Q: The target is C2orf76 protein, from Eumetazoa.

Target sequence: MATDERRDGLTVTVRLIRSFEHKNLKNVVFHKVDPDTTVETFMDRVRKDIQTRPGLPPPFRKHAYDAMKLEFKAHGNKTNNPVINTGDDDKLMLKPGSTLRESGVENETEISFFKREEYDNFVENPVTRW

Starting binder: SSALESFLRYMNDLADLGGAKRLKREVKKFEKKAKGMSKKEQAIAMVNFANDNWKEIGKIGKKYKGLSEDELYELIERIINQ

Predicted complex (target, then binder):
């Protein structure tokens, strides 16, 4: 009987990665996220929200984020880990057209949001980032 | 470095313009930390400093210099990348 109906939706932390080179990221929290929304719709919501979010430096508002990847859940694995998980893309990269639920997004999930081209370059050449 | 010196001067000037004692203290702490870094590390640290203090920096630039946040950030980036 403890099966949840998420009446208030999920709380999700989005890690906006502006630059892998400069380790330049900002966390933005989203409340009341419908897990049955699509990844594409959620990306649009994030892009729209950050246009007006207070205290967010301008480069984070205009970056062409186009990929999301699951990170570690916030409440249990916080070990001051600054590194994006570069493994398991086939499991952790969120797929266009899938719902957040189908993608494995749960309450308090952390999701990295970045430009795929920059991620791919980082995976190939992590020490050569300028 | 030249970039670090220019950045520190600019941040101090902003803090003075805004009467921002907290920002002034943060600039002093940053200066001590950054002087021991390589140029590459300094560039990363300067970007992070601007981002971490952006709410205060952006307000001062708008109020006292009439700069949009976009204009101010571009100016700071030019300083960092010189």

A: All structures and effects on binding discussed here are computed predictions, not measurements.

Q: The starting binder is the first template. What does I44M+W54L do to it?

A: Predicted binding is reduced. In the template's third helix, I44 rests against the target's H22, and W54 against its P57 and P58. The variant has no reliable placement on the target. Aromatic rings stack well on prolines, so leucine may be a poor replacement, though methionine could also contribute.

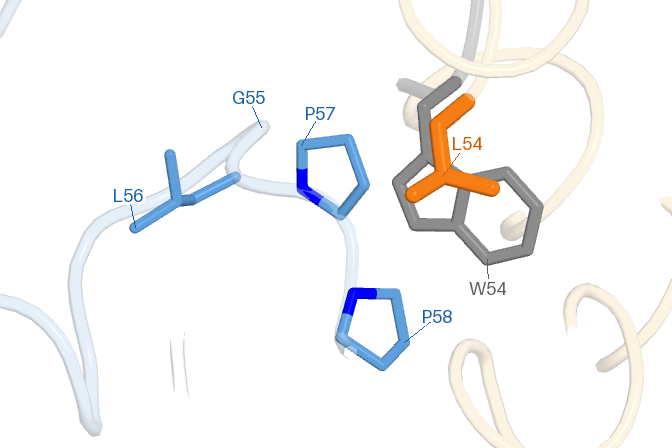
W54L overlaid on the template's pose near target G55, L56, P57 and P58, with the old side chain gray, the new one orange and target residues blue. In every panel, a dashed line is a polar contact in that particular model; the text goes by what most predictions agree on, which may be fewer bonds.

Q: What about N48Q+N51Q?

A: Predicted binding is essentially unchanged, so the template stays. Both third-helix amides grow longer. Binder N48 grazes target H22 and N24, while Q48 grazes only N24. Position 51 stays against target P57 but trades a backbone hydrogen bond with K26 for a hydrogen bond to N24, perhaps an even exchange.

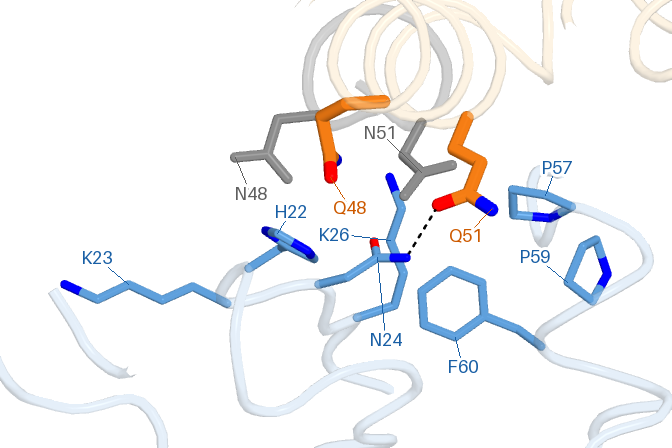
N51Q and N48Q near target H22, K23, N24, K26, P57, P59 and F60.

Q: How does W54R+D70L fare?

A: The modelled interface deteriorates, with no dependable binding arrangement left. The binder loses the ring that covers target P57 and P58, along with the salt bridge from D70, in its fourth helix, to target K62. Either loss could be responsible.

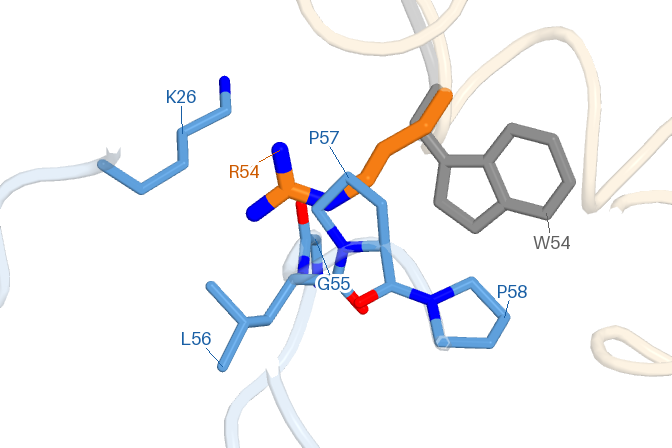
W54R overlaid on the template's pose near target K26, G55, L56, P57 and P58.

Q: And K55Q+D70F+Y73S?

A: This reduces predicted binding and leaves the binder's position uncertain. Binder K55 only skims target G55, so the fourth-helix substitutions look more consequential. Phenylalanine cannot pair with the charge of target K62, and serine is probably too small to cover target P58 and P59 as Y73 does.

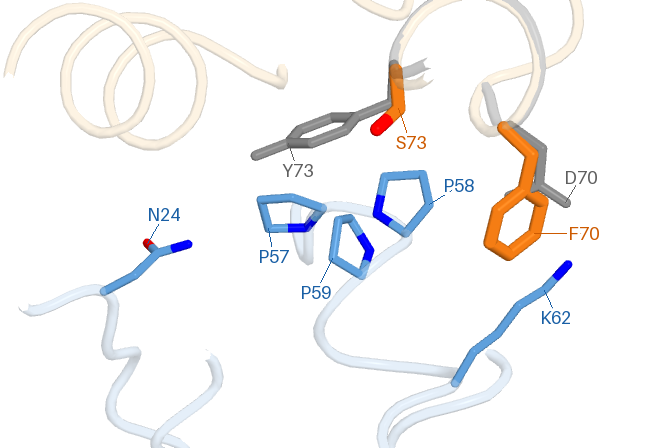
Y73S and D70F overlaid on the template's pose near target N24, P57, P58, P59 and K62.

Q: What happens with I44V+E69F+D70R?

A: Predicted binding falls, and no convincing complex forms. In the template's fourth helix, E69 and D70 form salt bridges with target R61 and K62. This step removes both acids and puts a positive charge near that basic pair, which plausibly repels it. Valine also offers target H22 less surface than isoleucine.

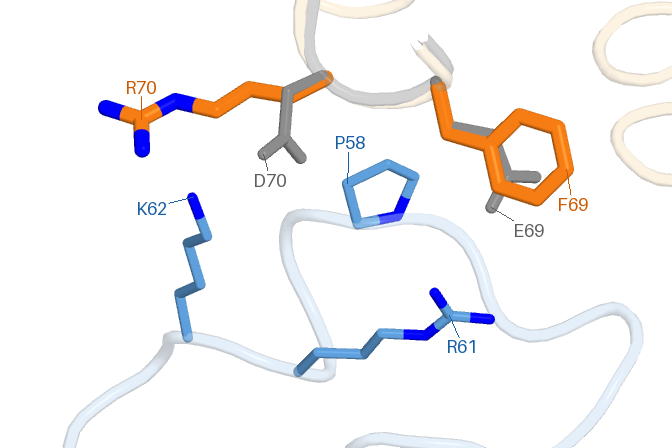
E69F and D70R overlaid on the template's pose near target P58, R61 and K62.

Q: What comes of E69Y+Y73W?

A: The modelled interface deteriorates, and the docking becomes unreliable. Tyrosine at binder position 69 lacks the charge that pairs with target R61, while tryptophan enlarges the ring facing target P58 and P59. Their effects cannot be separated here.

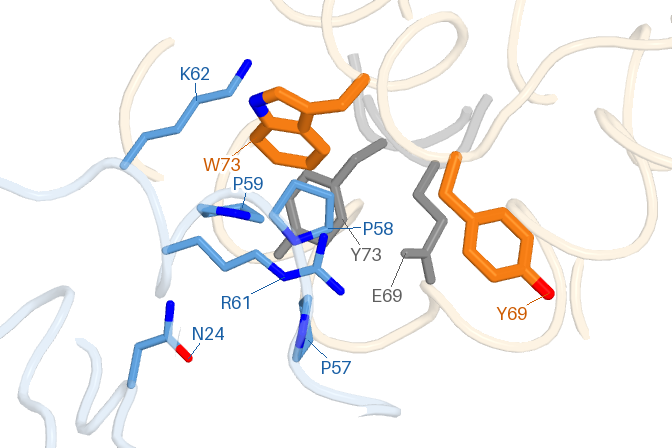
Y73W and E69Y near target N24, P57, P58, P59, R61 and K62.

Q: Suppose the step is I44Q+Y73W?

A: Predicted binding is reduced, with no trustworthy placement. The binder's acids remain, but a polar amide replaces the hydrocarbon against target H22. That may weaken the packing, although the larger ring at binder position 73 could share the blame.

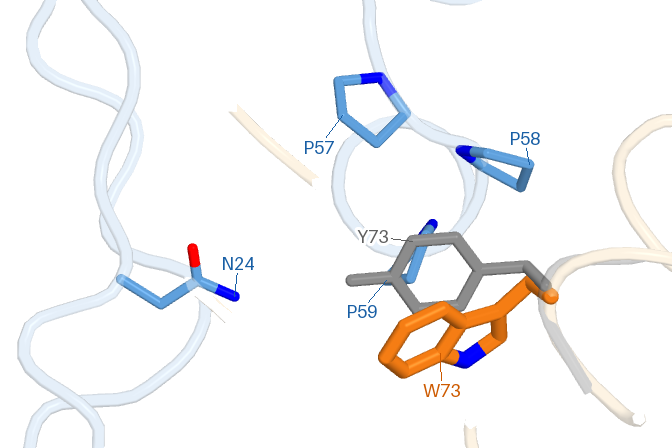
Y73W overlaid on the template's pose near target N24, P57, P58 and P59.

Q: How about I44A+D70L+Y73E?

A: The modelled interface gets worse, and the binder has no settled position. Alanine shortens its reach toward target H22, leucine removes the charge paired with target K62, and glutamate replaces the ring on target P58 and P59. Prolines offer no compensation for burying an acid, so that last substitution may be costly.

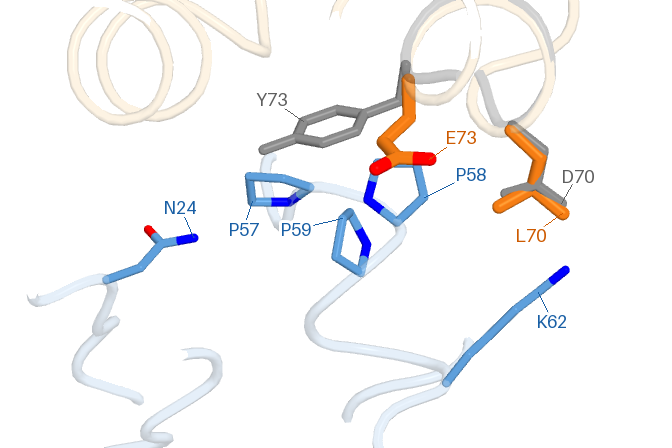
Y73E and D70L overlaid on the template's pose near target N24, P57, P58, P59 and K62.

Q: What is the result of E69L+D70N+Y73D?

A: Predicted binding is reduced, and the arrangement is again uncertain. The binder gives up its salt bridges to target R61 and K62 and its tyrosine over the prolines. The new acid at position 73 evidently does not make up for this, suggesting that the location of a charge matters.

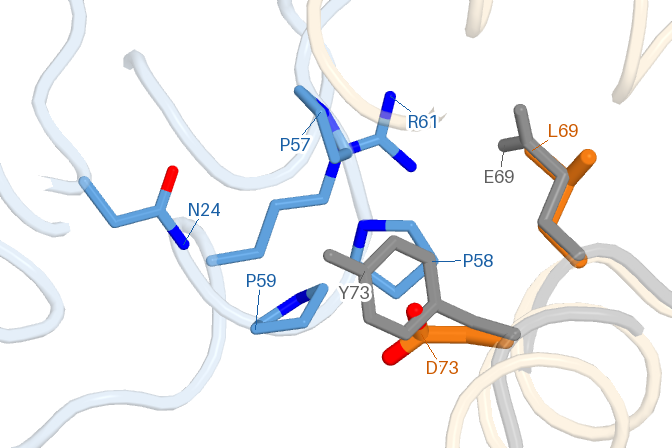
Y73D and E69L overlaid on the template's pose near target N24, P57, P58, P59 and R61.

Q: And N51Q+D52G?

A: The modelled interface deteriorates, leaving no credible complex. N51Q is tolerated alongside N48Q, which casts suspicion on D52G without isolating it. Binder D52 makes only glancing contact with target K26, but glycine might loosen the third helix or sacrifice a longer-range attraction to that lysine.

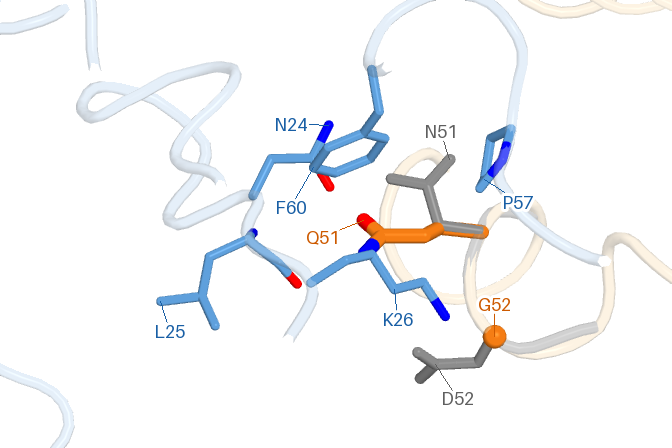
N51Q and D52G overlaid on the template's pose near target N24, L25, K26, P57 and F60.

Q: What does N51W+Y73W give?

A: It gives reduced predicted binding and an unresolved placement. Binder N51 has a backbone hydrogen bond with target K26 and lies against target P57. Tryptophan may be too bulky there, especially with another enlarged ring facing the same run of prolines from binder position 73.

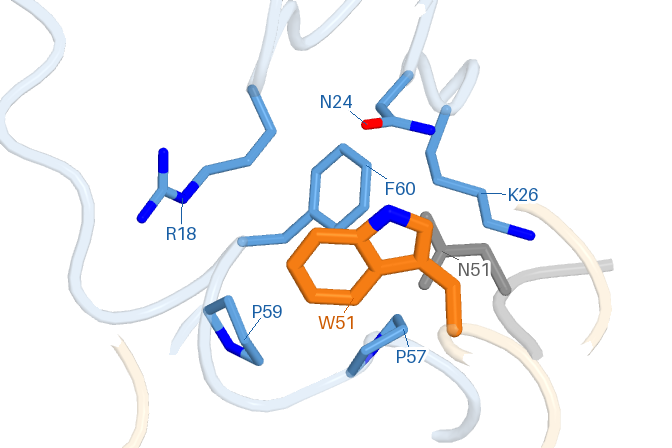
N51W near target R18, N24, K26, P57, P59 and F60.

Q: How does V47F+N51Y compare?

A: Predicted binding drops, with no reliable docking. Binder V47 just brushes target N24, and N51 sits a helical turn away, beside target K26 and P57. Two aromatic rings here could crowd the target's strand and hold the third helix away.

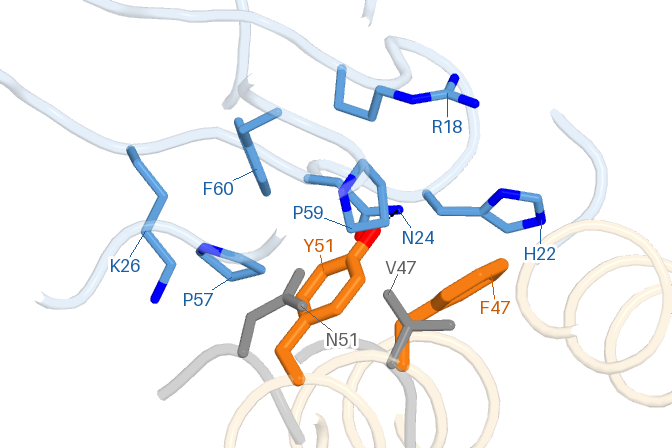
N51Y and V47F near target R18, H22, N24, K26, P57, P59 and F60.

Q: What about N48T+D70N+Y73W?

A: The modelled interface deteriorates, and the binder's position is in doubt. Threonine alters a faint contact with target H22 and N24, and tryptophan changes the ring over target P58 and P59. Asparagine keeps the shape of binder D70 without its charge, so losing the salt bridge to target K62 is one plausible cause.

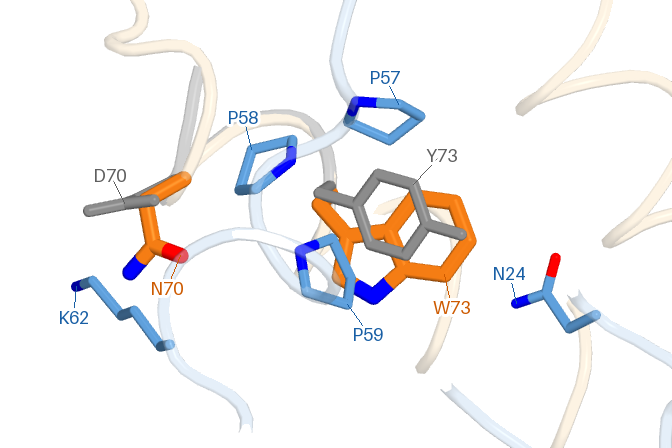
Y73W and D70N overlaid on the template's pose near target N24, P57, P58, P59 and K62.

Q: And I44P+D52E+D70G?

A: Predicted binding is reduced, and no dependable complex emerges. Proline replaces the binder's contact with target H22, and glycine removes the acid facing target K62. Both tend to destabilize helices, so the binder's shape may suffer too. D52E, near target K26, keeps its charge and looks milder.

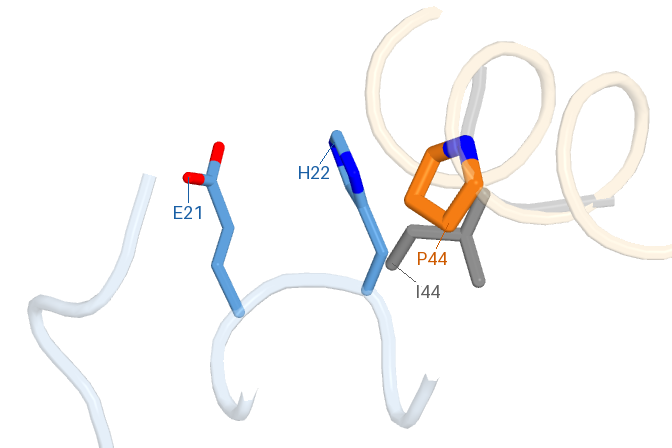
I44P overlaid on the template's pose near target E21 and H22.

Q: What happens with N48H+K55L+G58A?

A: The modelled interface improves greatly, and this variant becomes the template. Where binder N48 only grazes the target, H48 hydrogen-bonds to the backbone of target H22 and K23. Binder L55 packs against target P54 and G55, a loop the lysine hardly reaches. Binder A58, like the glycine before it, has no consistent target contact, but may steady the third helix. Polar anchoring, nonpolar packing and helix stability could all contribute, and none is tested alone.

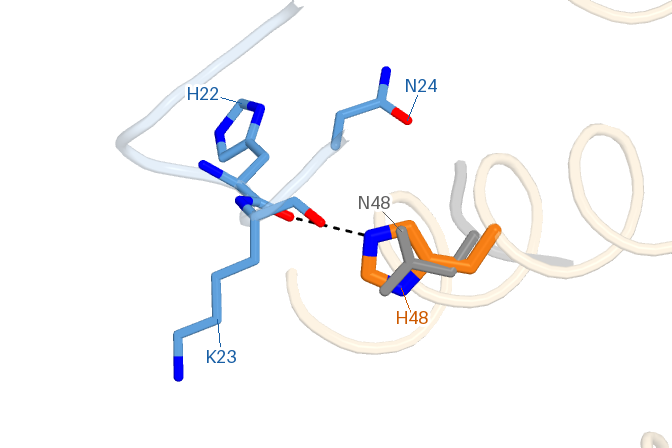
N48H near target H22, K23 and N24.

Q: On that template, what does N51D+E69D do?

A: Predicted binding is improved, and both substitutions carry forward into a new template. Binder position 51 exchanges the hydrogen bond it now has to target N24 for a salt bridge with R18. It keeps its backbone bond with K26 and its packing on P57, and adds packing on F60. The shorter binder D69 still pairs with target R61.

Elsewhere, binder H48 gains a hydrogen bond to target N24, and Y73 gains one to target R18. Adding charge at position 51 without adding bulk seems the likeliest explanation, though E69D may help.

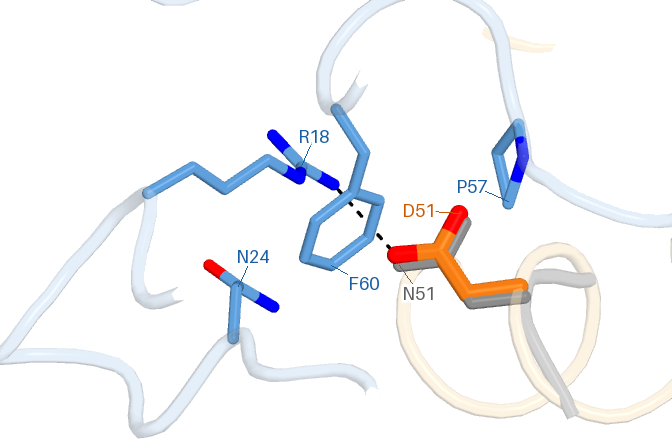
N51D near target R18, N24, P57 and F60.

Q: What about W54F+Y73W?

A: Predicted binding is about the same, so the template is kept. Binder F54 covers target G55 through P58, as W54 does. Binder W73 retains the packing on target P57 through P59 but lacks the tyrosine's hydrogen bond to R18. Other aromatic rings thus seem acceptable here. The earlier losses involving Y73W may reflect its companion substitutions or a less forgiving template.

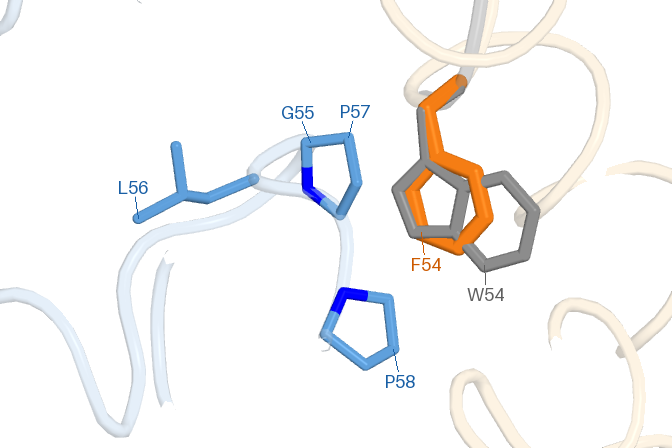
W54F near target G55, L56, P57 and P58.

Q: Which design is best overall?

A: It is the starting binder with N48H+N51D+K55L+G58A+E69D. Its predicted binding is far better than at the start, and its interface is modelled with confidence.

Final binder: SSALESFLRYMNDLADLGGAKRLKREVKKFEKKAKGMSKKEQAIAMVHFADDNWLEIAKIGKKYKGLSDDELYELIERIINQ

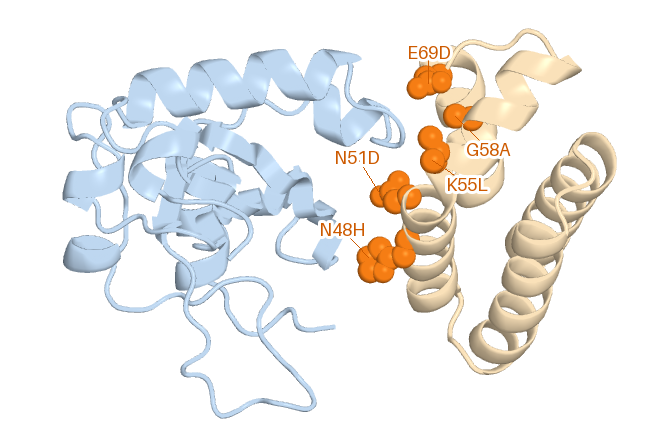
The whole final complex, with the target pale blue, the binder pale orange and side chains that differ from the start as orange spheres.

Q: What does this target want from a binder?

A: The predictions favor aromatic rings at binder positions 54 and 73, covering the target's proline-rich stretch from P57 to P59, with tyrosine at 73 also reaching target R18. They favor acids at binder positions 51, 69 and 70, facing target R18, R61 and K62 respectively.

Along the binder's third helix, the preferred combination has isoleucine at 44 against target H22 and W130, histidine at 48 hydrogen-bonding to target H22 through N24, leucine at 55 against target P54 and G55, and alanine at 58.

The predictions argue against removing the fourth helix's acids, replacing the rings with small or charged side chains, crowding positions 47 and 51, and introducing glycine or proline into these helices. Because every step combines substitutions, these preferences are firmer for the combinations than for any single residue.